# Mutations in a minibinder against a DUF86 domain-containing protein

A leucine on a helix of the target, a DUF86 domain-containing protein, lay where the second and fourth helices of a 65-residue minibinder met its surface.

Target sequence: MRREHGGAESRARCDDPAGSRSAVNPDDRVDRWLGDLRDTLARAADLADRGRDAFDVDPALPLAFEALSNRIGDLSKRLVHADEARFSHLVWRQAARNRDFVVHHYDRVDRDLLWRTVITAFPELAARVQAEIGSGGHV

Starting binder: SEDEKYVERAIEELETGSFFAVLEYSNDLVDNPELAKKVMKRLKKSKVDNSQYLYKMLKMIEEMR

This is the structural model for those sequences.
């Protein structure tokens, strides 16, 4: 006399919060960092929408963009280190090698360089981040 | 030479990369005027926006000195 046992399939969920596993697989971290990078780039775009004139007169904007640039570089570095094959396009490595903007001795040149980075490089990187989120990350 | 290899890499990355390349190479070259002059010779011939921006920036820095 053999009968079904339906009890097991009613509870077979690996990701169930009640049965939690603390280990985060590499894809979950990459997905989080891609989301963080997308959100950071979106914030920079929102601030940049105020235009160059606002950037030139509001001293908070250069400081905000410097902080955002540093965070973008750090997140890009984490992505490259987590999966060098996936994030092998030159733009990822250049973003990951992003350095502090402190360096230049000529104040107007440093501000124009920062502004151009925000309006050209950040949108290009944002498009690649969005493609990675949408595609599931094969290269 | 080491300088020639640097210049070749810089031009390739500026022509094929993002504006992040402009940021990286500007940081390297602002305080290295002899290497900057060598890179500028090649930048002047390059038609891509990254190269033209870096050329103009380095030339402006040179004129401010």
């Amino acid at each position: 006399m053999r009968r079904e046992h339906g009890g097991a399939e009613s509870r077979a969920r690996c990701d169930d919060p009640a049965g939690s596993r603390s280990a985060v697989n590499p894809d979950d971290r990459v997905d989080r960092w891609l989301g963080d990078l997308r959100d950071t780039l979106a914030r920079a775009a929102d601030l940049a929408d105020r235009g160059r004139d606002a950037f030139d007169v509001d001293p908070a904007l250069p400081l905000a963009f410097e902080a955002l640039s540093n965070r973008i570089g750090d997140l890009s570095k984490r992505l490259v280190h987590a999966d060098e094959a996936r994030f092998s396009h030159l733009v990822w490595r250049q973003a990951a090698r992003n350095r502090d903007f402190v360096v230049h001795h000529y104040d107007r040149v440093d501000r124009d360089l920062l502004w151009r980075t925000v309006i050209t490089a950040f949108p290009e990187l944002a498009a690649r981040v969005q493609a990675e989120i949408g595609s599931g990350g094969h290269v | 030479s080491e300088d020639e290899k640097y210049v070749e890499r810089a031009i390739e990355e500026l022509e094929t990369g993002s504006f992040f390349a402009v940021l990286e190479y500007s940081n390297d070259l602002v305080d290295n005027p002899e290497l900057a002059k060598k890179v500028m010779k090649r930048l002047k011939k390059s038609k891509v926006d990254n190269s033209q921006y870096l050329y103009k920036m380095l030339k402006m820095i040179e004129e401010m000195r």

That leucine, L113, touched binder residues F19, L23, Y53 and M57. Each variant was made from the best design so far, called the template, and compared with it. All structures and binding outcomes were computed predictions, not measurements.

## F19→Q

Binder F19, on helix 2, rested against target L113, R116 and T117. With glutamine there, computed binding was flat, and the template stayed. Q19 met target T120 and A121 and made a backbone hydrogen bond with E124, while binder N50 bonded to target R116. These contacts may have offset the loss of the ring.

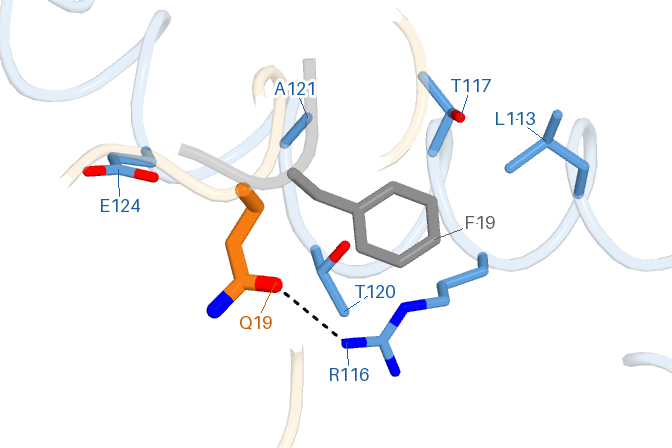
F19→Q, with the old side chain gray, the new one orange, and target L113, R116, T117, T120, A121 and E124 blue. The close-ups each come from a single predicted structure, whose polar contacts are dashed; the text follows the consensus of the predictions, so the two can differ.

## A21→L

Binder A21, on helix 2, only grazed target Q94. Introducing leucine greatly impaired predicted binding. The binder could not be placed reliably, so a lack of room for the larger side chain was only a guess.

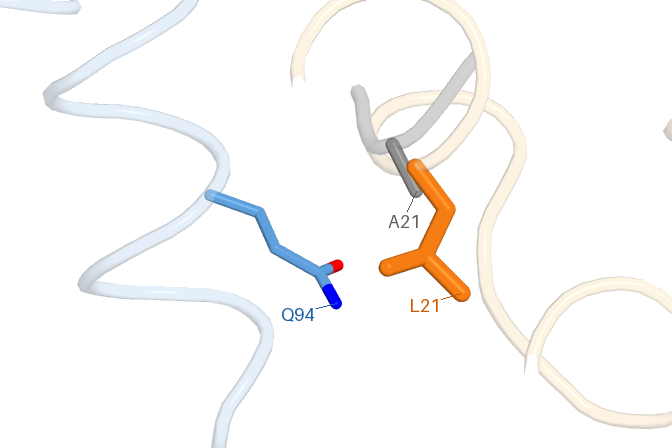
A21→L beside target Q94.

## N50→A

Binder N50, on helix 4, had no lasting contact with the target. With alanine, predicted affinity rose sharply, and this variant became the template. A50 made no lasting contact either, but binder V22 gained packing with target L113, D49 a salt bridge to target R116, and Y53 packing with target D112. Binder S18 lost its backbone hydrogen bond to target Q94. Alanine favors helices and may have helped indirectly by steadying helix 4.

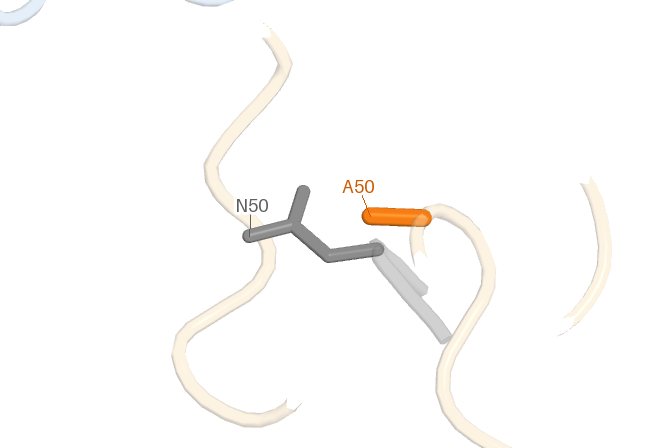
N50→A, with no target residue near enough to show.

## F19→D

Aspartate replaced the binder ring that lay against target L113, R116 and T117. Modelled binding was weaker than the template's. D19 formed a salt bridge with target R116, hydrogen-bonded to T120 and touched A121, while binder F20 lost target V91. A short, charged side chain probably could not make up for the lost nonpolar packing.

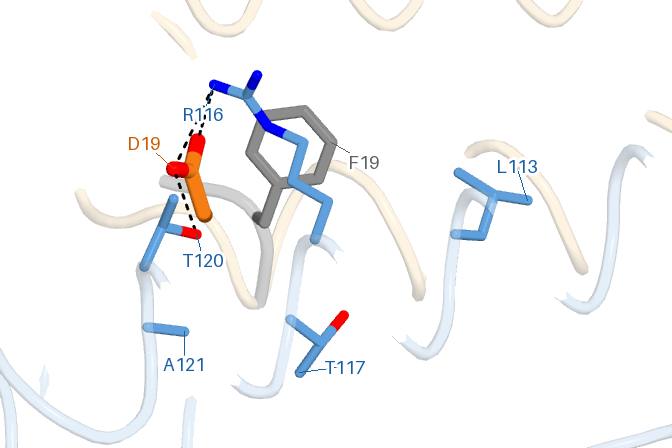
F19→D among target L113, R116, T117, T120 and A121.

## L23→R

Binder L23, on helix 2, sat against target F101 and L113. Predicted binding improved with arginine, and the mutation was carried forward. R23 still touched target L113, added T117, formed a salt bridge with E66 and hydrogen-bonded to S69 and N98. Its long stem apparently preserved nonpolar contact while its charged tip reached polar partners that leucine could not use.

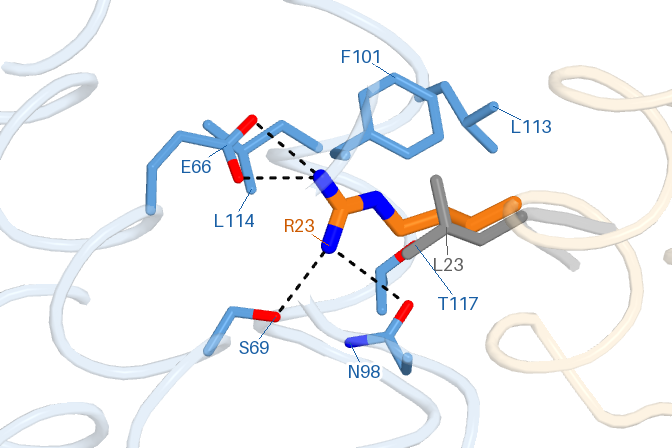
L23→R with target E66, S69, N98, F101, L113 and T117.

## V22→L

Binder V22, on helix 2, leaned on target L113. Once leucine was in its place, expected affinity was far lower. L22 still touched L113, so the contacts did not explain the drop.

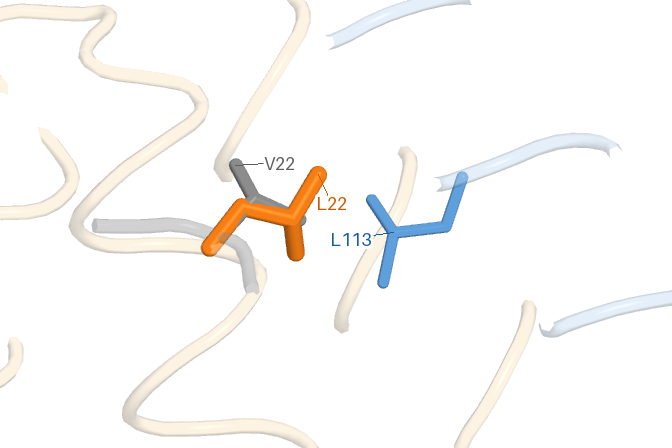
V22→L next to target L113.

## M60→E

Binder M60, on helix 4, lay against target V109. The computed effect of glutamate on binding was positive, and E60 joined the template. It only brushed V109, so no new contact accounted for the gain. A charged side chain may simply have suited a partly exposed position.

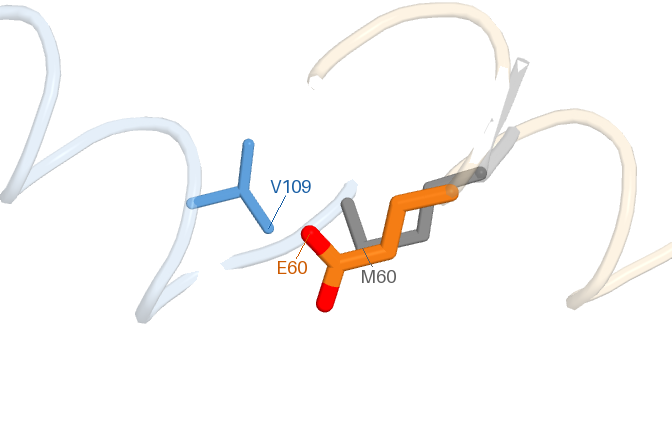
M60→E near target V109.

## Y53→F

Binder Y53, on helix 4, hydrogen-bonded to target D112 and the L113 backbone, and rested against L113 and R116. Removing its hydroxyl brought no clear change in predicted binding, and tyrosine stayed. F53 lost those bonds but touched target D112, L113 and R116, while binder V30 lost target Y106. The ring seemed to do most of the work.

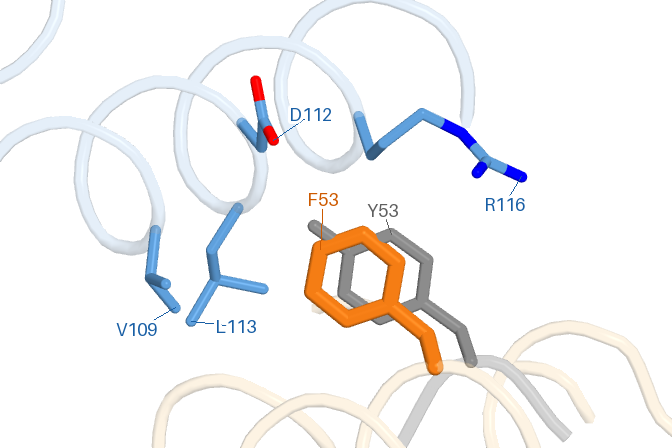
Y53→F with target V109, D112, L113 and R116.

## V22→L with E60 present

Binder V22, still against target L113, was again changed to leucine, now in the template carrying E60. Predicted affinity fell steeply. L22 kept its contact, but binder F19 traded target L113 and T117 for T120, and binder Y53 lost its bond to the L113 backbone. Binder R23 and N27 gained contacts with target L114 and H104, respectively. The extra bulk may have pushed the helix out of position.

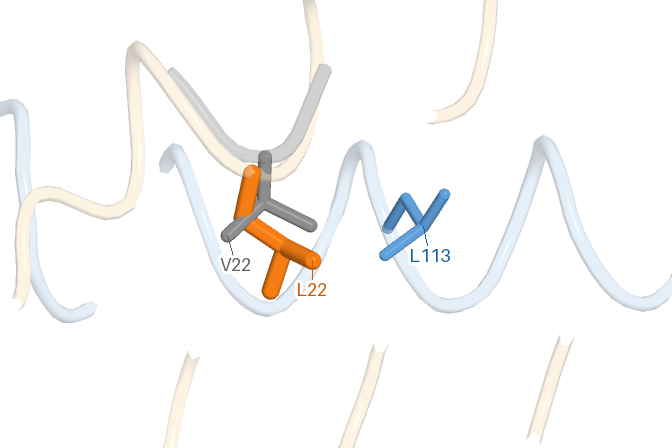
V22→L beside target L113.

## R23→S

Serine replaced the binder arginine that linked target E66, S69 and N98 and lay along L113 and T117. Modelled binding was weaker. S23 touched target F101 and hydrogen-bonded to T117, but was presumably too short to reach the polar cluster.

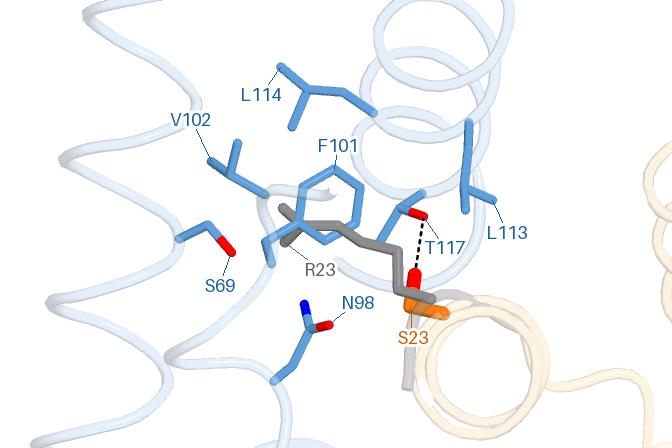
R23→S among target S69, N98, F101, L113 and T117.

## D31→N

Binder D31, in a loop, made only glancing contact with target H105. Predicted binding was essentially unchanged with asparagine, which was not kept. N31 had no stable partner on the target, suggesting that this charge mattered little.

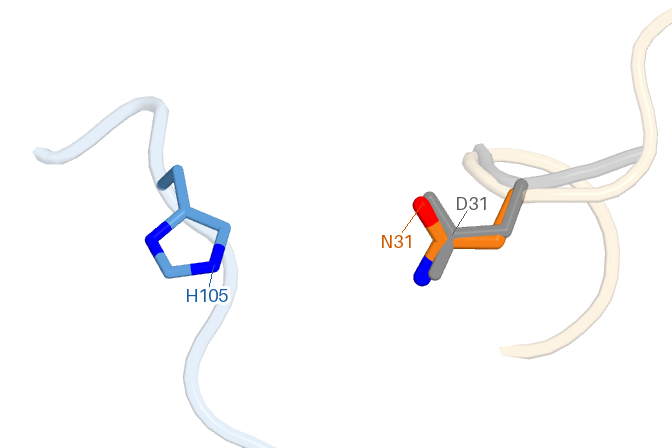
D31→N near target H105.

## F19→S

Binder F19, against target L113, R116 and T117, was shortened to serine. With that mutation in place, expected affinity was lower. S19 touched target T120 and A121 and hydrogen-bonded to E124. Among other shifts, binder F20 lost target V91 and binder V22 lost target L113. Glutamine had found similar partners without penalty, so serine may have covered too little surface.

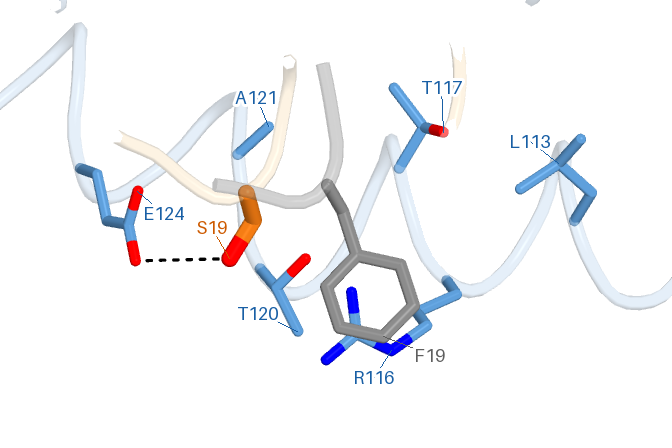
F19→S with target L113, R116, T117, T120, A121 and E124.

## E60→I

Binder E60, which skimmed target V109, became isoleucine. The computed effect on binding was strongly negative. I60 also only skimmed V109, and binder Y53 gained packing with target D112, so the contacts offered no explanation. Isoleucine, branched near the backbone, may have suited this helix less than methionine or glutamate.

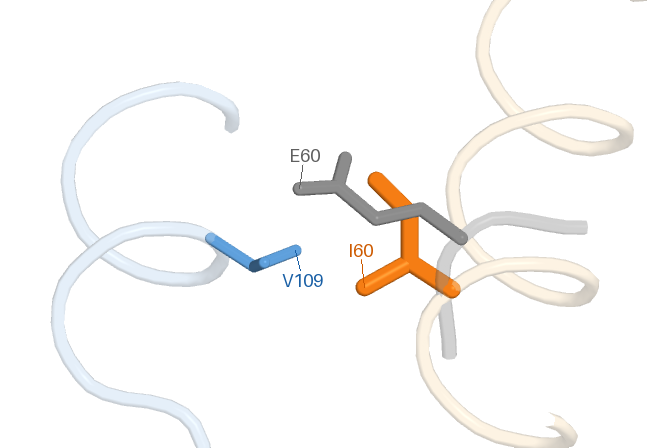
E60→I beside target V109.

## F20→V

Binder F20, on helix 2, filled a pocket lined by target V91, Q94, A95, N98, T117, A121, F122 and L125. Introducing valine severely impaired predicted binding. No dependable arrangement of the complex emerged. Valine was probably too small to anchor the binder in this largely nonpolar pocket.

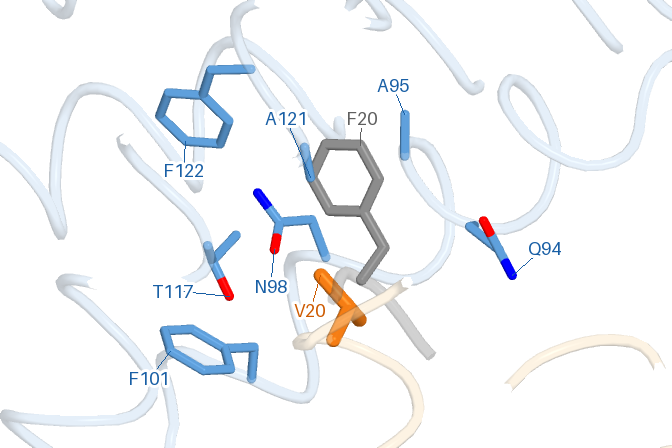
F20→V among target Q94, A95, N98, T117, A121 and F122.

## V30→L

Binder V30, on helix 2, contacted target loop residues H105 and Y106. With leucine, predicted affinity stayed level, and the template kept valine. L30 met target H104 instead, suggesting that this edge of the site allowed alternative packing.

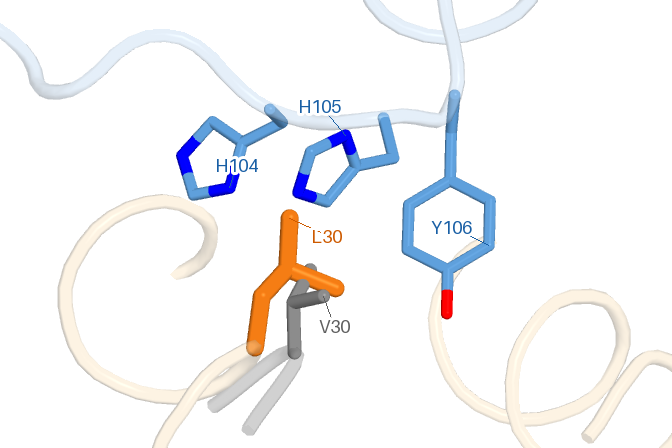
V30→L with target H104, H105 and Y106.

## E24→W

Binder E24, on helix 2, lay along target R97 and formed a salt bridge with it. The tryptophan variant was about equivalent in modelled binding and was not adopted. W24 rested against R97, where its broad ring may have compensated for the lost charge pair.

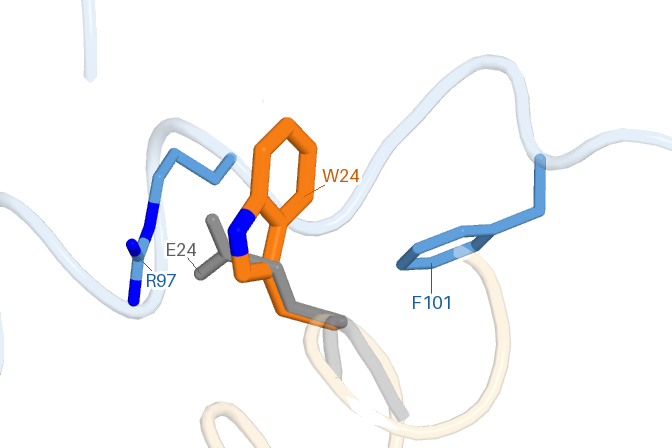
E24→W beside target R97 and F101.

## F19→V

Valine took the place of binder F19, whose partners were target L113, R116 and T117. Expected affinity was then far lower. V19 retained R116 and T117 but lost L113, without gaining the hydrogen bonds of the polar replacements. Nonpolar character alone was apparently not enough, and valine's short, branched shape may have fitted poorly.

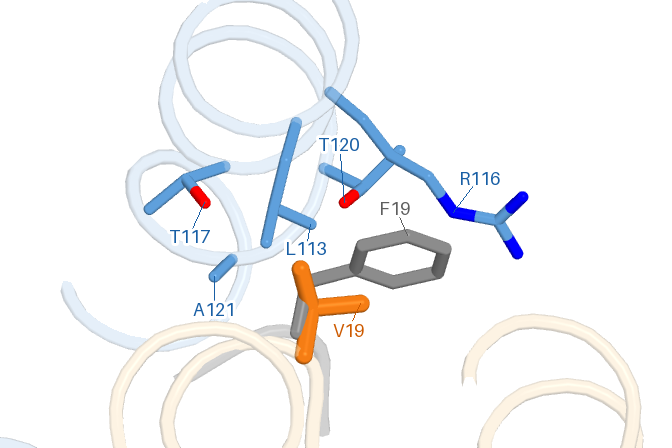
F19→V with target L113, R116, T117, T120 and A121.

## E13→M

Binder E13, on helix 1, touched target L90 and formed a salt bridge with R97. Computed binding was flat with methionine, so glutamate remained. M13 kept L90 and added packing and a backbone hydrogen bond with target Q94. Binder T16 also bonded to Q94, while binder V30 lost target Y106. The gains and losses plausibly cancelled.

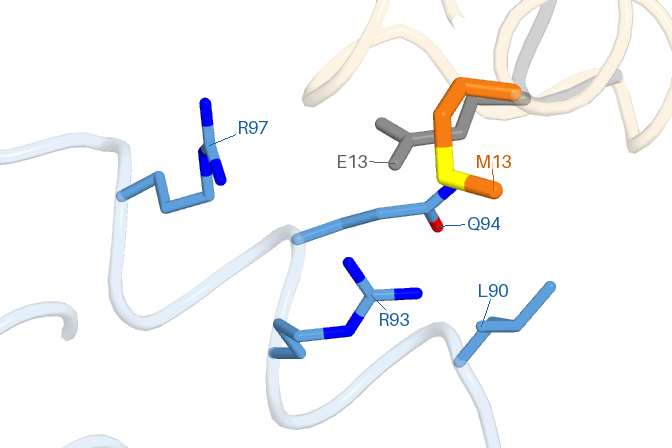
E13→M near target L90, R93, Q94 and R97.

## The resulting design

The best design carried N50→A, L23→R and M60→E. It was predicted to bind far better than the starting binder, with a confidently modelled interface.

Final binder: SEDEKYVERAIEELETGSFFAVREYSNDLVDNPELAKKVMKRLKKSKVDASQYLYKMLKEIEEMR

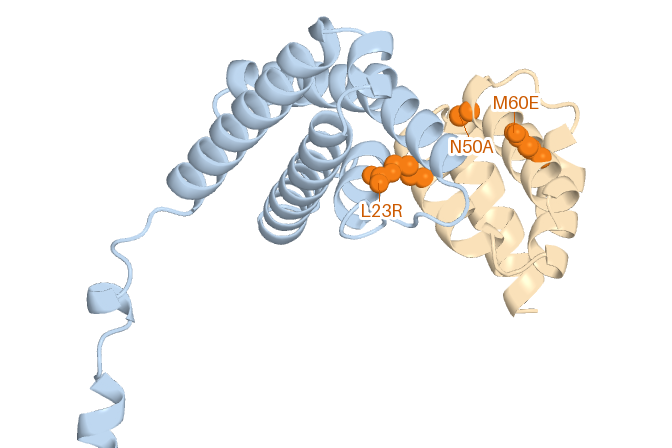
The final complex, with the target pale blue, the binder pale orange and the side chains that differ from the start as orange spheres.

## What this target wanted from a binder

The predictions favored a nonpolar core on binder helix 2: a large aromatic residue at 20 for the pocket around target A95, A121 and F122, and a compact valine at 22 against target L113. Binder position 19 did best with phenylalanine or glutamine, and 23 with arginine, which reached target E66, S69 and N98. On helix 4, they favored alanine at 50 and glutamate at 60, and accepted either tyrosine or phenylalanine at 53 against target L113 and R116.

Binder positions 13, 24, 30 and 31 each tolerated the one replacement tried. The predictions argued against leucine at 21 or 22, short side chains at 19, 20 or 23, and isoleucine at 60.